The target is the competence protein ComEA from Idiomarina, possibly a single domain of it.

Target sequence: MLRKFLLPAAIVALSGLSVGQAAVAAPIHTFTAPYLQTAESKTDKLNINTATADQIAVAMVGVGKSKAENIVKFREQLGGFKNLDQLLEVKGIGQRTLDKNRSKLTLE

Starting minibinder sequence: SEEDLREARREFRDDFAELEKEFKEFVEALRSGRASPEEIAKKFADFVLAAANFIWATIELIEEIAKNQ

The two are predicted to dock like this:
């Protein structure tokens, strides 16, 4: 049973690496992300004040599990973000990361 | 610019650290013998996401290096 899970897991990891975030994220963001977003809403942005860490990590380029958790913790300390530039105060979030993701985010 | 290159290097380093962390957690989940298939799948997804972010950061760092020679 365990060996059956290891082989599929390795294949998924290799497929992800082979396609790459640059290639897969661009097509996924273009192909599947618009389809998923279109099925839910055409132009929905991620509400940074209500999103879970998992939602943040999936939606924001360059933001993984640890950074997404830090964003949520900082949001709690602030009592909510008042502007997107406050994300720069989170460790590991620089201007480039914010600029790449600004169009994907909303406060409301 | 030199500031853009510096930030790209920092993002590369940070994403590599995250990838290393997520890889270790995934391997530990496999080795522990106590993790459920669901927990293993979650750790694997976290690892794949970290790898994708690191690849993206690597590509951007290469682009910034080319811009700044």
């Amino acid at each position: 049973m365990l060996r059956k899970f290891l082989l599929p897991a390795a294949i998924v990891a290799l497929s992800g690496l082979s396609v790459g975030q640059a290639a897969v994220a661009a097509p996924i963001h273009t192909f599947t992300a618009p389809y998923l977003q279109t099925a839910e809403s055409k132009t929905d942005k991620l509400n940074i004040n209500t999103a879970t860490a998992d939602q943040i990590a999936v939606a924001m380029v360059g933001v993984g599990k640890s950074k997404a958790e830090n964003i949520v913790k900082f949001r709690e300390q602030l009592g909510g973000f008042k502007n997107l530039d406050q994300l720069l105060e989170v460790k590991g979030i620089g201007q480039r990361t914010l600029d790449k993701n600004r169009s994907k985010l909303t406060l409301e | 610019s030199e500031e853009d290159l510096r930030e790209a290097r920092r993002e590369f380093r940070d994403d590599f650290a995250e990838l290393e962390k997520e890889f270790k957690e995934f391997v530990e989940a496999l080795r522990s013998g106590r993790a459920s298939p669901e927990e293993i799948a979650k750790k694997f997804a976290d690892f794949v996401l970290a790898a994708a972010n690191f690849i993206w950061a690597t590509i951007e760092l290469i682009e910034e290096i080319a811009k700044n020679q």

Every structure and outcome here reflects a computer model's view of the interface, and none is a laboratory measurement.

Round 1 changes the binder's alanine 8 to leucine and leucine 49 to isoleucine. The variant scores above the starting design. In the first helix, Ala8 only grazes target Arg96, whereas Leu8 is long enough to pack against it. In the second, Leu49 rests on target Ala57, while Ile49 lightly touches Ala57, Val58, Val63 and Gly64. The binder shifts, and its Glu60 and Glu64 lose their salt bridges to Arg96. Neither change can be credited alone, and both enter the template, the design on which later changes are made.

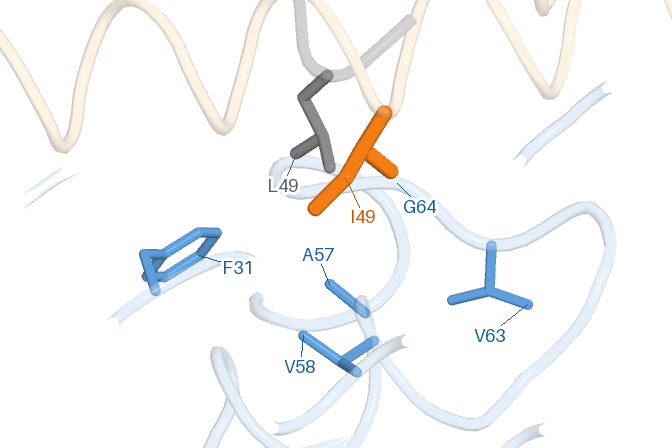
Leucine 49 to isoleucine, with the old side chain in gray, the new one in orange, and target residues including Ala57, Val58, Val63 and Gly64 in blue. Here and below, any dashes link polar atoms that lie close in one sampled model; the text goes by what most predictions agree on, which may be fewer bonds.

Round 2 changes glutamate 7 to leucine, and the design is predicted to bind more weakly. Glu7, in the first helix, packs against target Arg96 and hydrogen bonds to the backbone of Gln95 and Arg96. Leucine cannot accept those bonds, which may be why the model finds no reliable placement. Glu7 stays.

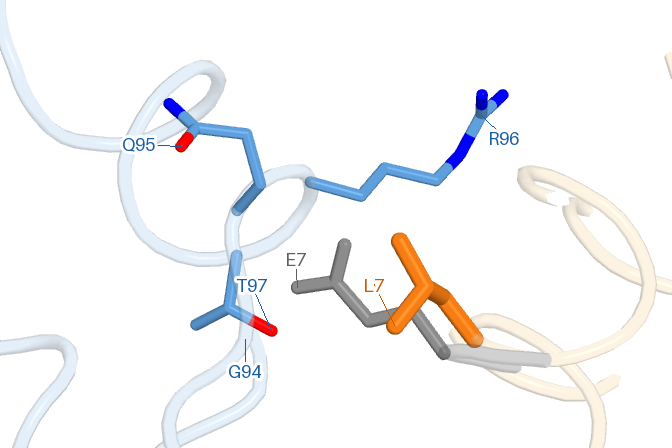
Glutamate 7 to leucine, beside target Gly94, Gln95, Arg96 and Thr97.

With isoleucine 49 to phenylalanine in round 3, the modelled interaction gets much weaker. The light contacts of Ile49 around target Ala57 and Val58 give way to an uncertain binding position. A rigid ring probably fits this spot less well than a compact, branched side chain. The template is unchanged.

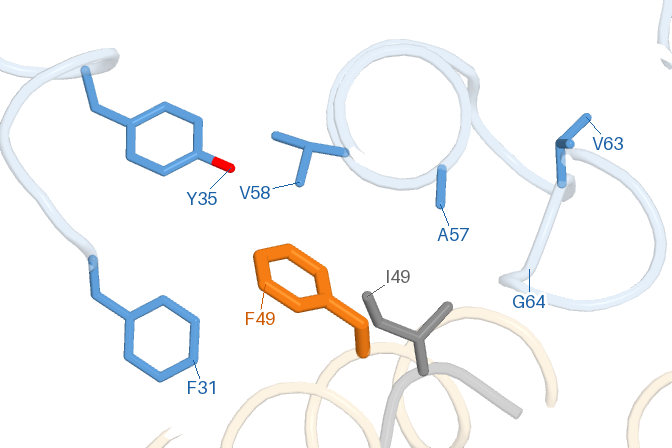
Isoleucine 49 to phenylalanine, near target Ala57, Val58, Val63 and Gly64.

Round 4 pairs glutamate 7 to alanine with glutamate 18 to glutamine. The result scores far below the template and is dropped. Glu18, also in the first helix, packs against target Ser66 and hydrogen bonds to its side chain and to the backbone of Lys65 and Ser66. Glutamine lacks the charge that favors such backbone bonds, and alanine cannot reproduce the bonds of Glu7. No dependable complex emerges, and either change could be responsible.

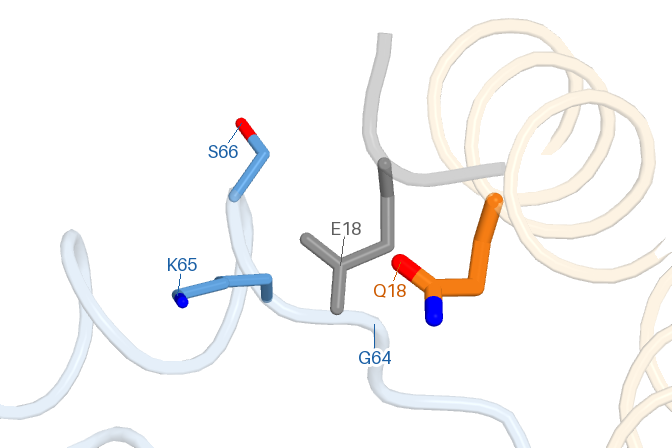
Glutamate 18 to glutamine, beside target Gly64, Lys65 and Ser66.

In round 5, glutamate 60 to tryptophan and glutamate 63 to valine are together expected to reduce affinity. Both lie in the second helix, where Glu60 forms a salt bridge with target Lys100 and Glu63 has no consistent partner. The variant cannot be placed with confidence. Losing the charge pair is a plausible cause, although the two changes are not tested separately. Neither is kept.

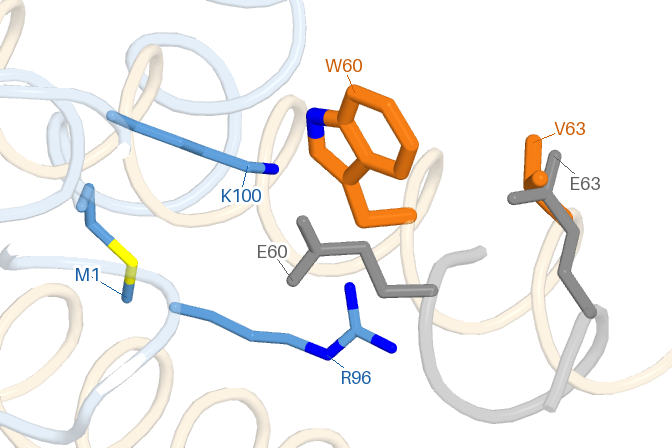
Glutamate 60 to tryptophan and glutamate 63 to valine, with target Met1, Arg96 and Lys100.

Round 6 changes tryptophan 56 to phenylalanine, and the variant scores about level with the template. Trp56, in the second helix, packs against the target's loop residue Val61. The smaller ring makes no lasting contact, while binder Glu11 gains a salt bridge to target Lys100. The two effects may cancel, or the tryptophan may contribute little. Trp56 is retained.

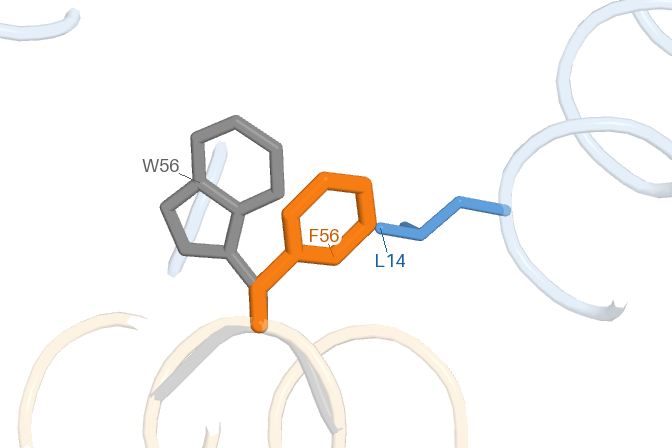
Tryptophan 56 to phenylalanine, shown with target Leu14.

Round 7 combines glutamate 7 to arginine with isoleucine 59 to phenylalanine, giving a design predicted to bind much more weakly. Arginine replaces the hydrogen bond acceptor at position 7 with a positive charge that could repel target Arg96. Ile59, in the second helix, has no regular target contact, but a ring there might disturb the binder's own packing. The model settles on no clear arrangement, and both changes are discarded.

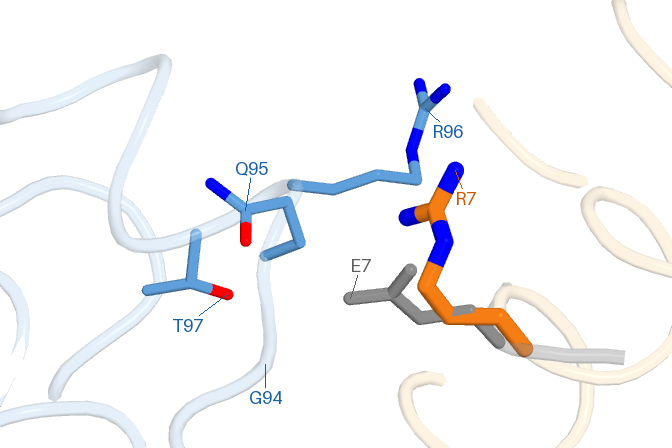
Glutamate 7 to arginine, overlaid near target Gly94, Gln95, Arg96 and Thr97.

Tryptophan 56 to glutamate, in round 8, leaves the modelled interaction essentially as it was. Glu56 only brushes target Val61 and Lys100, and binder Glu60 regains its salt bridge to target Arg96. Since both a smaller ring and an acid are tolerated, the packing of Trp56 on Val61 appears dispensable. The template stays the same.

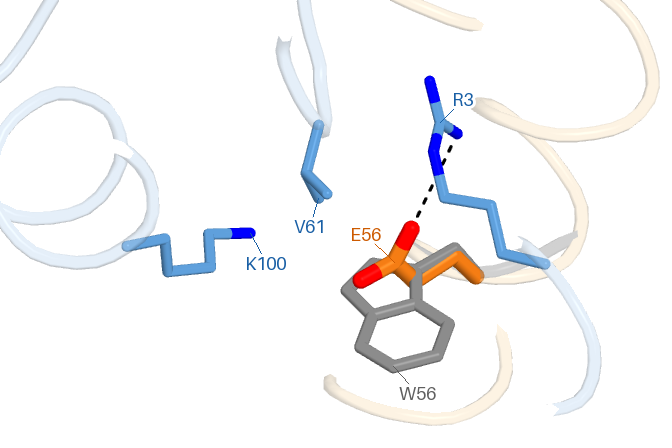
Tryptophan 56 to glutamate, near target Arg3, Val61 and Lys100.

Round 9 changes lysine 43 to tryptophan, which scores below the template. Lys43, in the second helix, lies close to target Lys65, so removing its charge might seem helpful. Yet the variant has no trustworthy placement. The contacts do not explain this, though the bulky ring may be hard to accommodate. Lys43 remains.

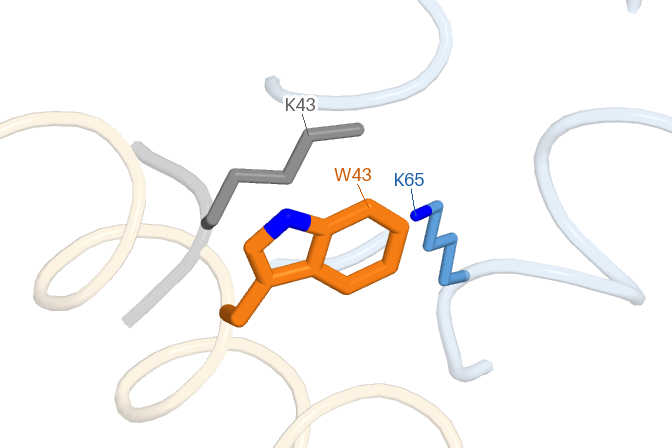
Lysine 43 to tryptophan, beside target Lys65.

In round 10, glutamate 22 to arginine is expected to enhance affinity. Glu22, in the first helix, packs against target Lys65. Arg22 keeps that packing and adds a hydrogen bond to Ser66, which may outweigh the like charges it brings together. As the binder shifts, its Asp14 gains a salt bridge to target Lys67, its Lys43 moves away from Lys65, and its Trp56 loosens from Val61. Arg22 joins the template.

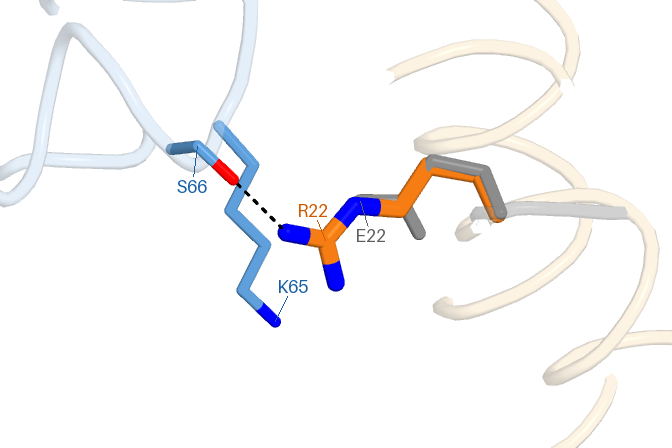
Glutamate 22 to arginine, beside target Lys65 and Ser66.

Round 11 changes asparagine 53 to serine, and the variant scores far below the template. From the second helix, Asn53 packs against the target's loop residue Gly62 and hydrogen bonds both to its backbone and to target Arg3. Serine is polar too, but probably too short to do the same, and the binder's position becomes uncertain. Asn53 is kept.

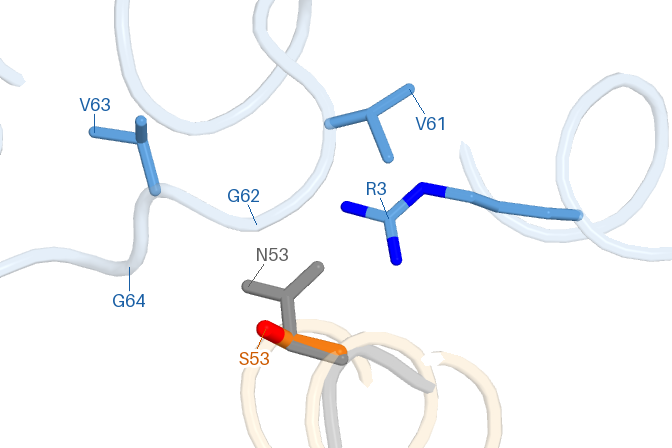
Asparagine 53 to serine, overlaid near target Arg3 and the loop from Val61 to Gly64.

With tryptophan 56 to isoleucine in round 12, the design is predicted to bind much more tightly. In the current template, Trp56 only skims target Arg3, Val61 and Lys100, whereas Ile56 packs against Val61. The binder moves, its Glu11 gaining a salt bridge to target Arg96 and its Ala41 meeting target Phe31. A compact hydrophobic side chain may seat the helix better than a ring or an acid, although phenylalanine and glutamate were tried on an earlier template. Ile56 is carried forward.

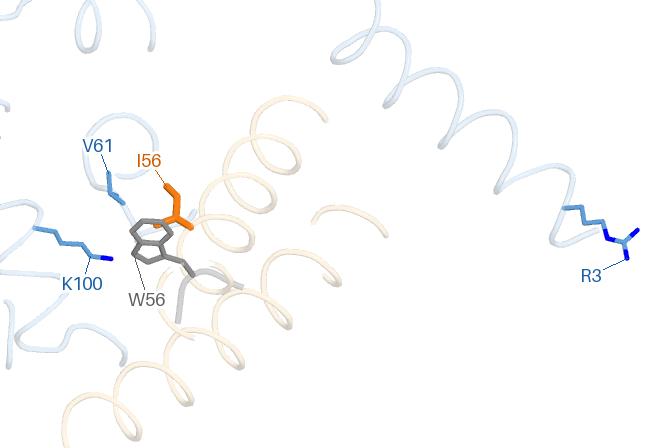
Tryptophan 56 to isoleucine, near target Arg3, Val61 and Lys100.

Round 13 changes arginine 22 to lysine. The modelled interaction becomes much weaker. Lys22 still packs against target Lys65 but makes no hydrogen bond to Ser66. The binder shifts, losing the salt bridges from its Glu11 and Glu60 to target Arg96 and the contact of its Ala41 with target Phe31. Arginine's value therefore seems to lie in the reach and hydrogen bonding of its guanidinium group, more than in its charge. Arg22 stays.

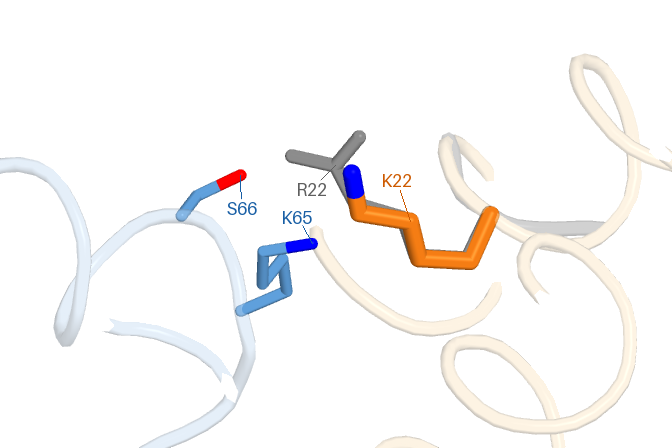
Arginine 22 to lysine, beside target Lys65 and Ser66.

Isoleucine 49 to glutamate, in round 14, is expected to reduce affinity sharply. Ile49 now packs against target Ala57 and Val58, nonpolar side chains that offer a carboxylate nothing in return for shedding its water. That cost may explain why no convincing complex forms. The change is dropped.

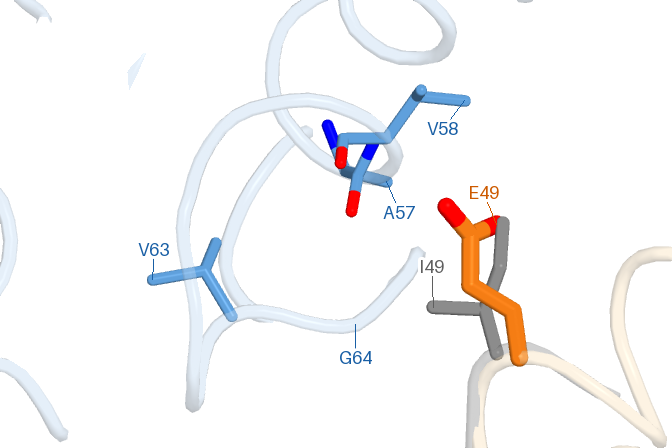
Isoleucine 49 to glutamate, overlaid near target Ala57, Val58, Val63 and Gly64.

Round 15 changes isoleucine 49 to methionine, and the result scores far below the template. Methionine is hydrophobic, yet the model cannot place this variant reliably, and the packing on target Ala57 and Val58 is no longer supported. Taken with phenylalanine and glutamate, this suggests that the site needs a compact, branched shape as well as nonpolar character. Ile49 remains.

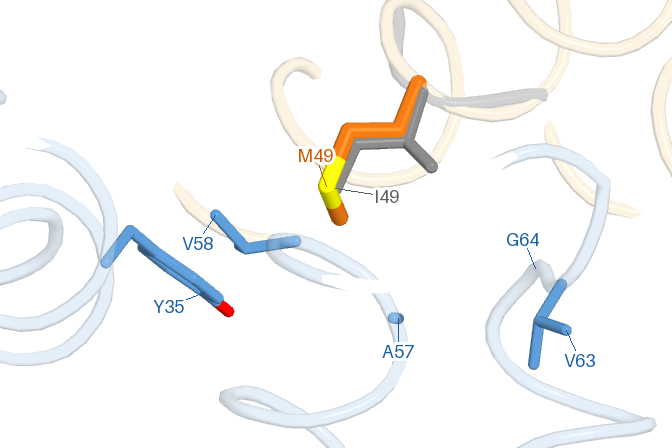
Isoleucine 49 to methionine, overlaid near target Tyr35, Ala57, Val58, Val63 and Gly64.

In round 16, phenylalanine 47 to tyrosine leaves predicted affinity about the same. Phe47, in the second helix, has no persistent target contact. Tyr47 packs against target Ala9 and hydrogen bonds to its backbone, but the binder shifts and its Ala41 leaves target Phe31. The gain and loss may offset each other, and the template keeps Phe47.

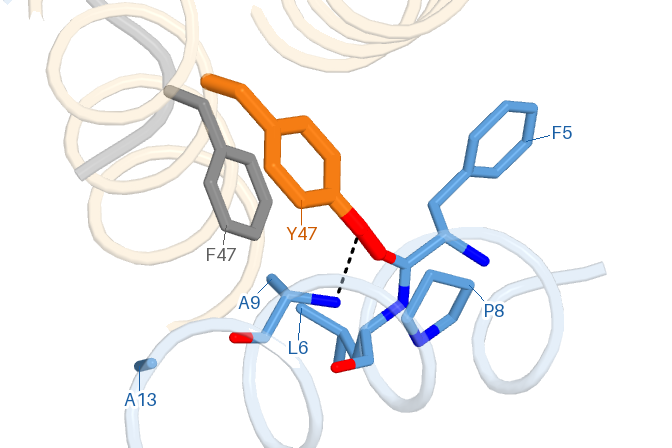
Phenylalanine 47 to tyrosine, near target Phe5, Leu6, Pro8, Ala9 and Ala13.

Round 17 changes glutamate 7 to glutamine, and the modelled interaction weakens. Gln7 makes only slight contact with target Arg96 and loses the backbone bonds to Gln95 and Arg96. The binder moves, giving up the hydrogen bond from its Glu11 to target Thr97, the salt bridge from its Asp14 to target Lys67, and the packing of its Glu18 on target Ser66. Glutamine nearly matches glutamate in shape, so the negative charge probably matters, consistent with the other variants at this position. Glu7 is retained.

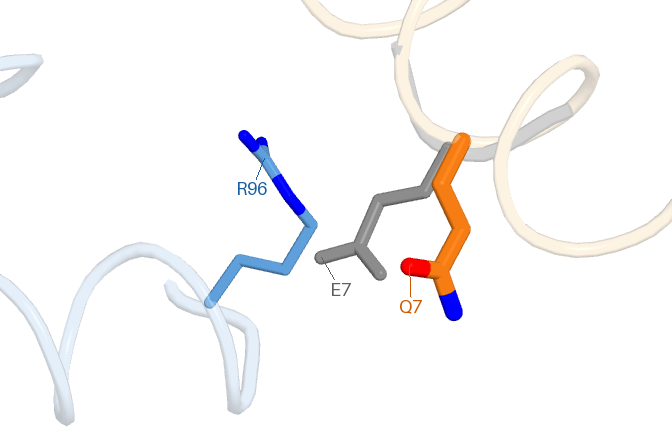
Glutamate 7 to glutamine, beside target Arg96.

After leucine 8 to glutamate in round 18, the design is predicted to bind far more weakly. Leu8 packs against target Arg96, and although an acid could in principle pair with that arginine, the variant finds no well-defined position. Nonpolar contact with the arginine's long side chain may matter more here than another charge. Leu8 stays.

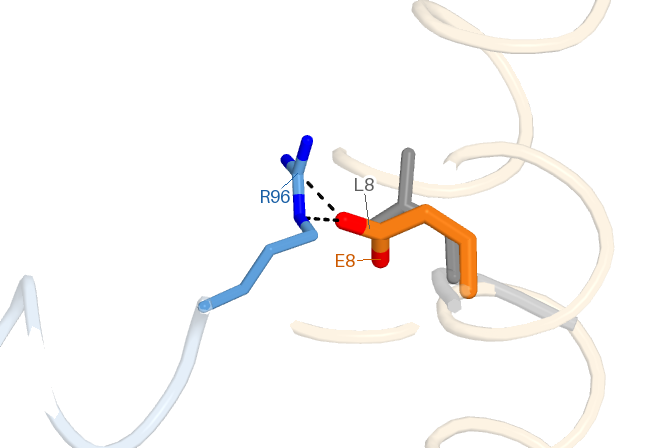
Leucine 8 to glutamate, beside target Arg96.

Round 19 changes aspartate 15 to glutamine, which scores above the template. Asp15, in the first helix, has only marginal contact with target Gly62 and Lys67. Gln15 hydrogen bonds to the Gly62 backbone, probably helped by its extra length and an amide that can donate as well as accept. The binder shifts, and its Glu11 trades target Arg96 and Thr97 for a salt bridge to Lys67. Binder Phe44 meets target Gly16, while binder Glu7 loses its bond to the Arg96 backbone and binder Lys43 again approaches target Lys65. With so much rearranged, the new hydrogen bond may be only part of the reason. Gln15 is adopted.

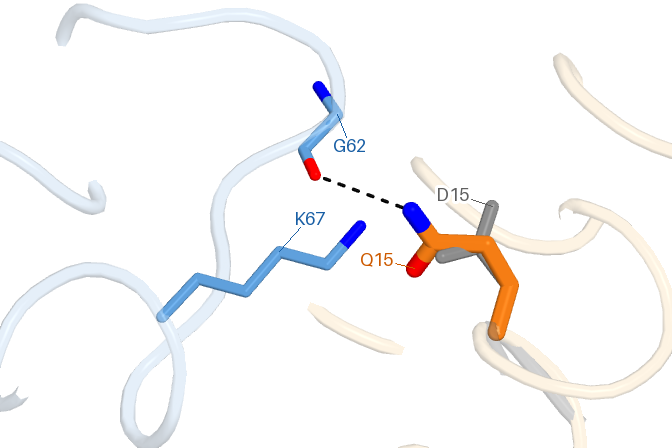
Aspartate 15 to glutamine, near target Gly62 and Lys67.

This design is the best of the series. It carries Leu8, Gln15, Arg22, Ile49 and Ile56, scores far above the starting design, and has a confidently predicted interface.

Final sequence: SEEDLRELRREFRDQFAELEKRFKEFVEALRSGRASPEEIAKKFADFVIAAANFIIATIELIEEIAKNQ

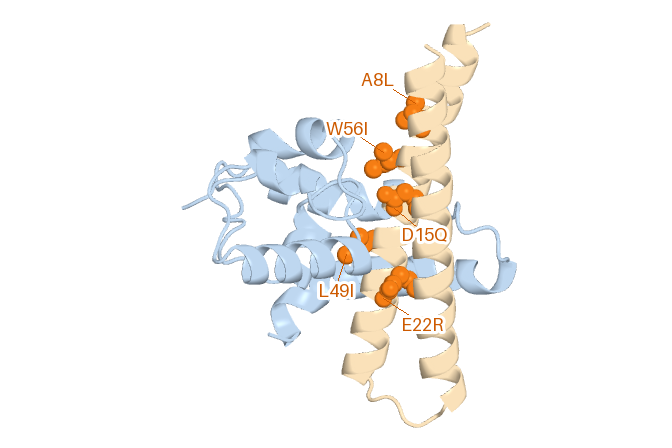
The whole final complex, with the target in pale blue, the binder in pale orange, and side chains that differ from the start as orange spheres.

Against ComEA, the predictions favor polar side chains that reach the backbone of the target's Gly62 loop and the start of the next helix. Binder Gln15 and Asn53 hydrogen bond to Gly62, Glu18 engages Lys65 and Ser66, and Arg22 adds a further bond to Ser66. Salt bridges surround these contacts, joining binder Glu11 to target Lys67, binder Asp46 to target Lys65, binder Glu60 to target Arg96 and Lys100, and binder Lys42 to target Asp54. The pairings of Glu11 and Glu60 vary as the binder shifts.

The favored nonpolar side chains are compact and branched: binder Ile49 on target Ala57 and Val58, and binder Leu8 on target Arg96, next to a glutamate at binder position 7. Isoleucine is also favored at binder position 56, although its packing on target Val61 is not among the steady contacts of the final model.

The predictions argue against removing the acid at binder position 7, placing one at 8 or 49, putting a ring or methionine at 49, shortening Asn53 to serine, exchanging Arg22 for lysine, or introducing tryptophan at 43. Throughout, they favor a side chain whose shape and hydrogen bonding suit its site over one that merely offers the opposite charge.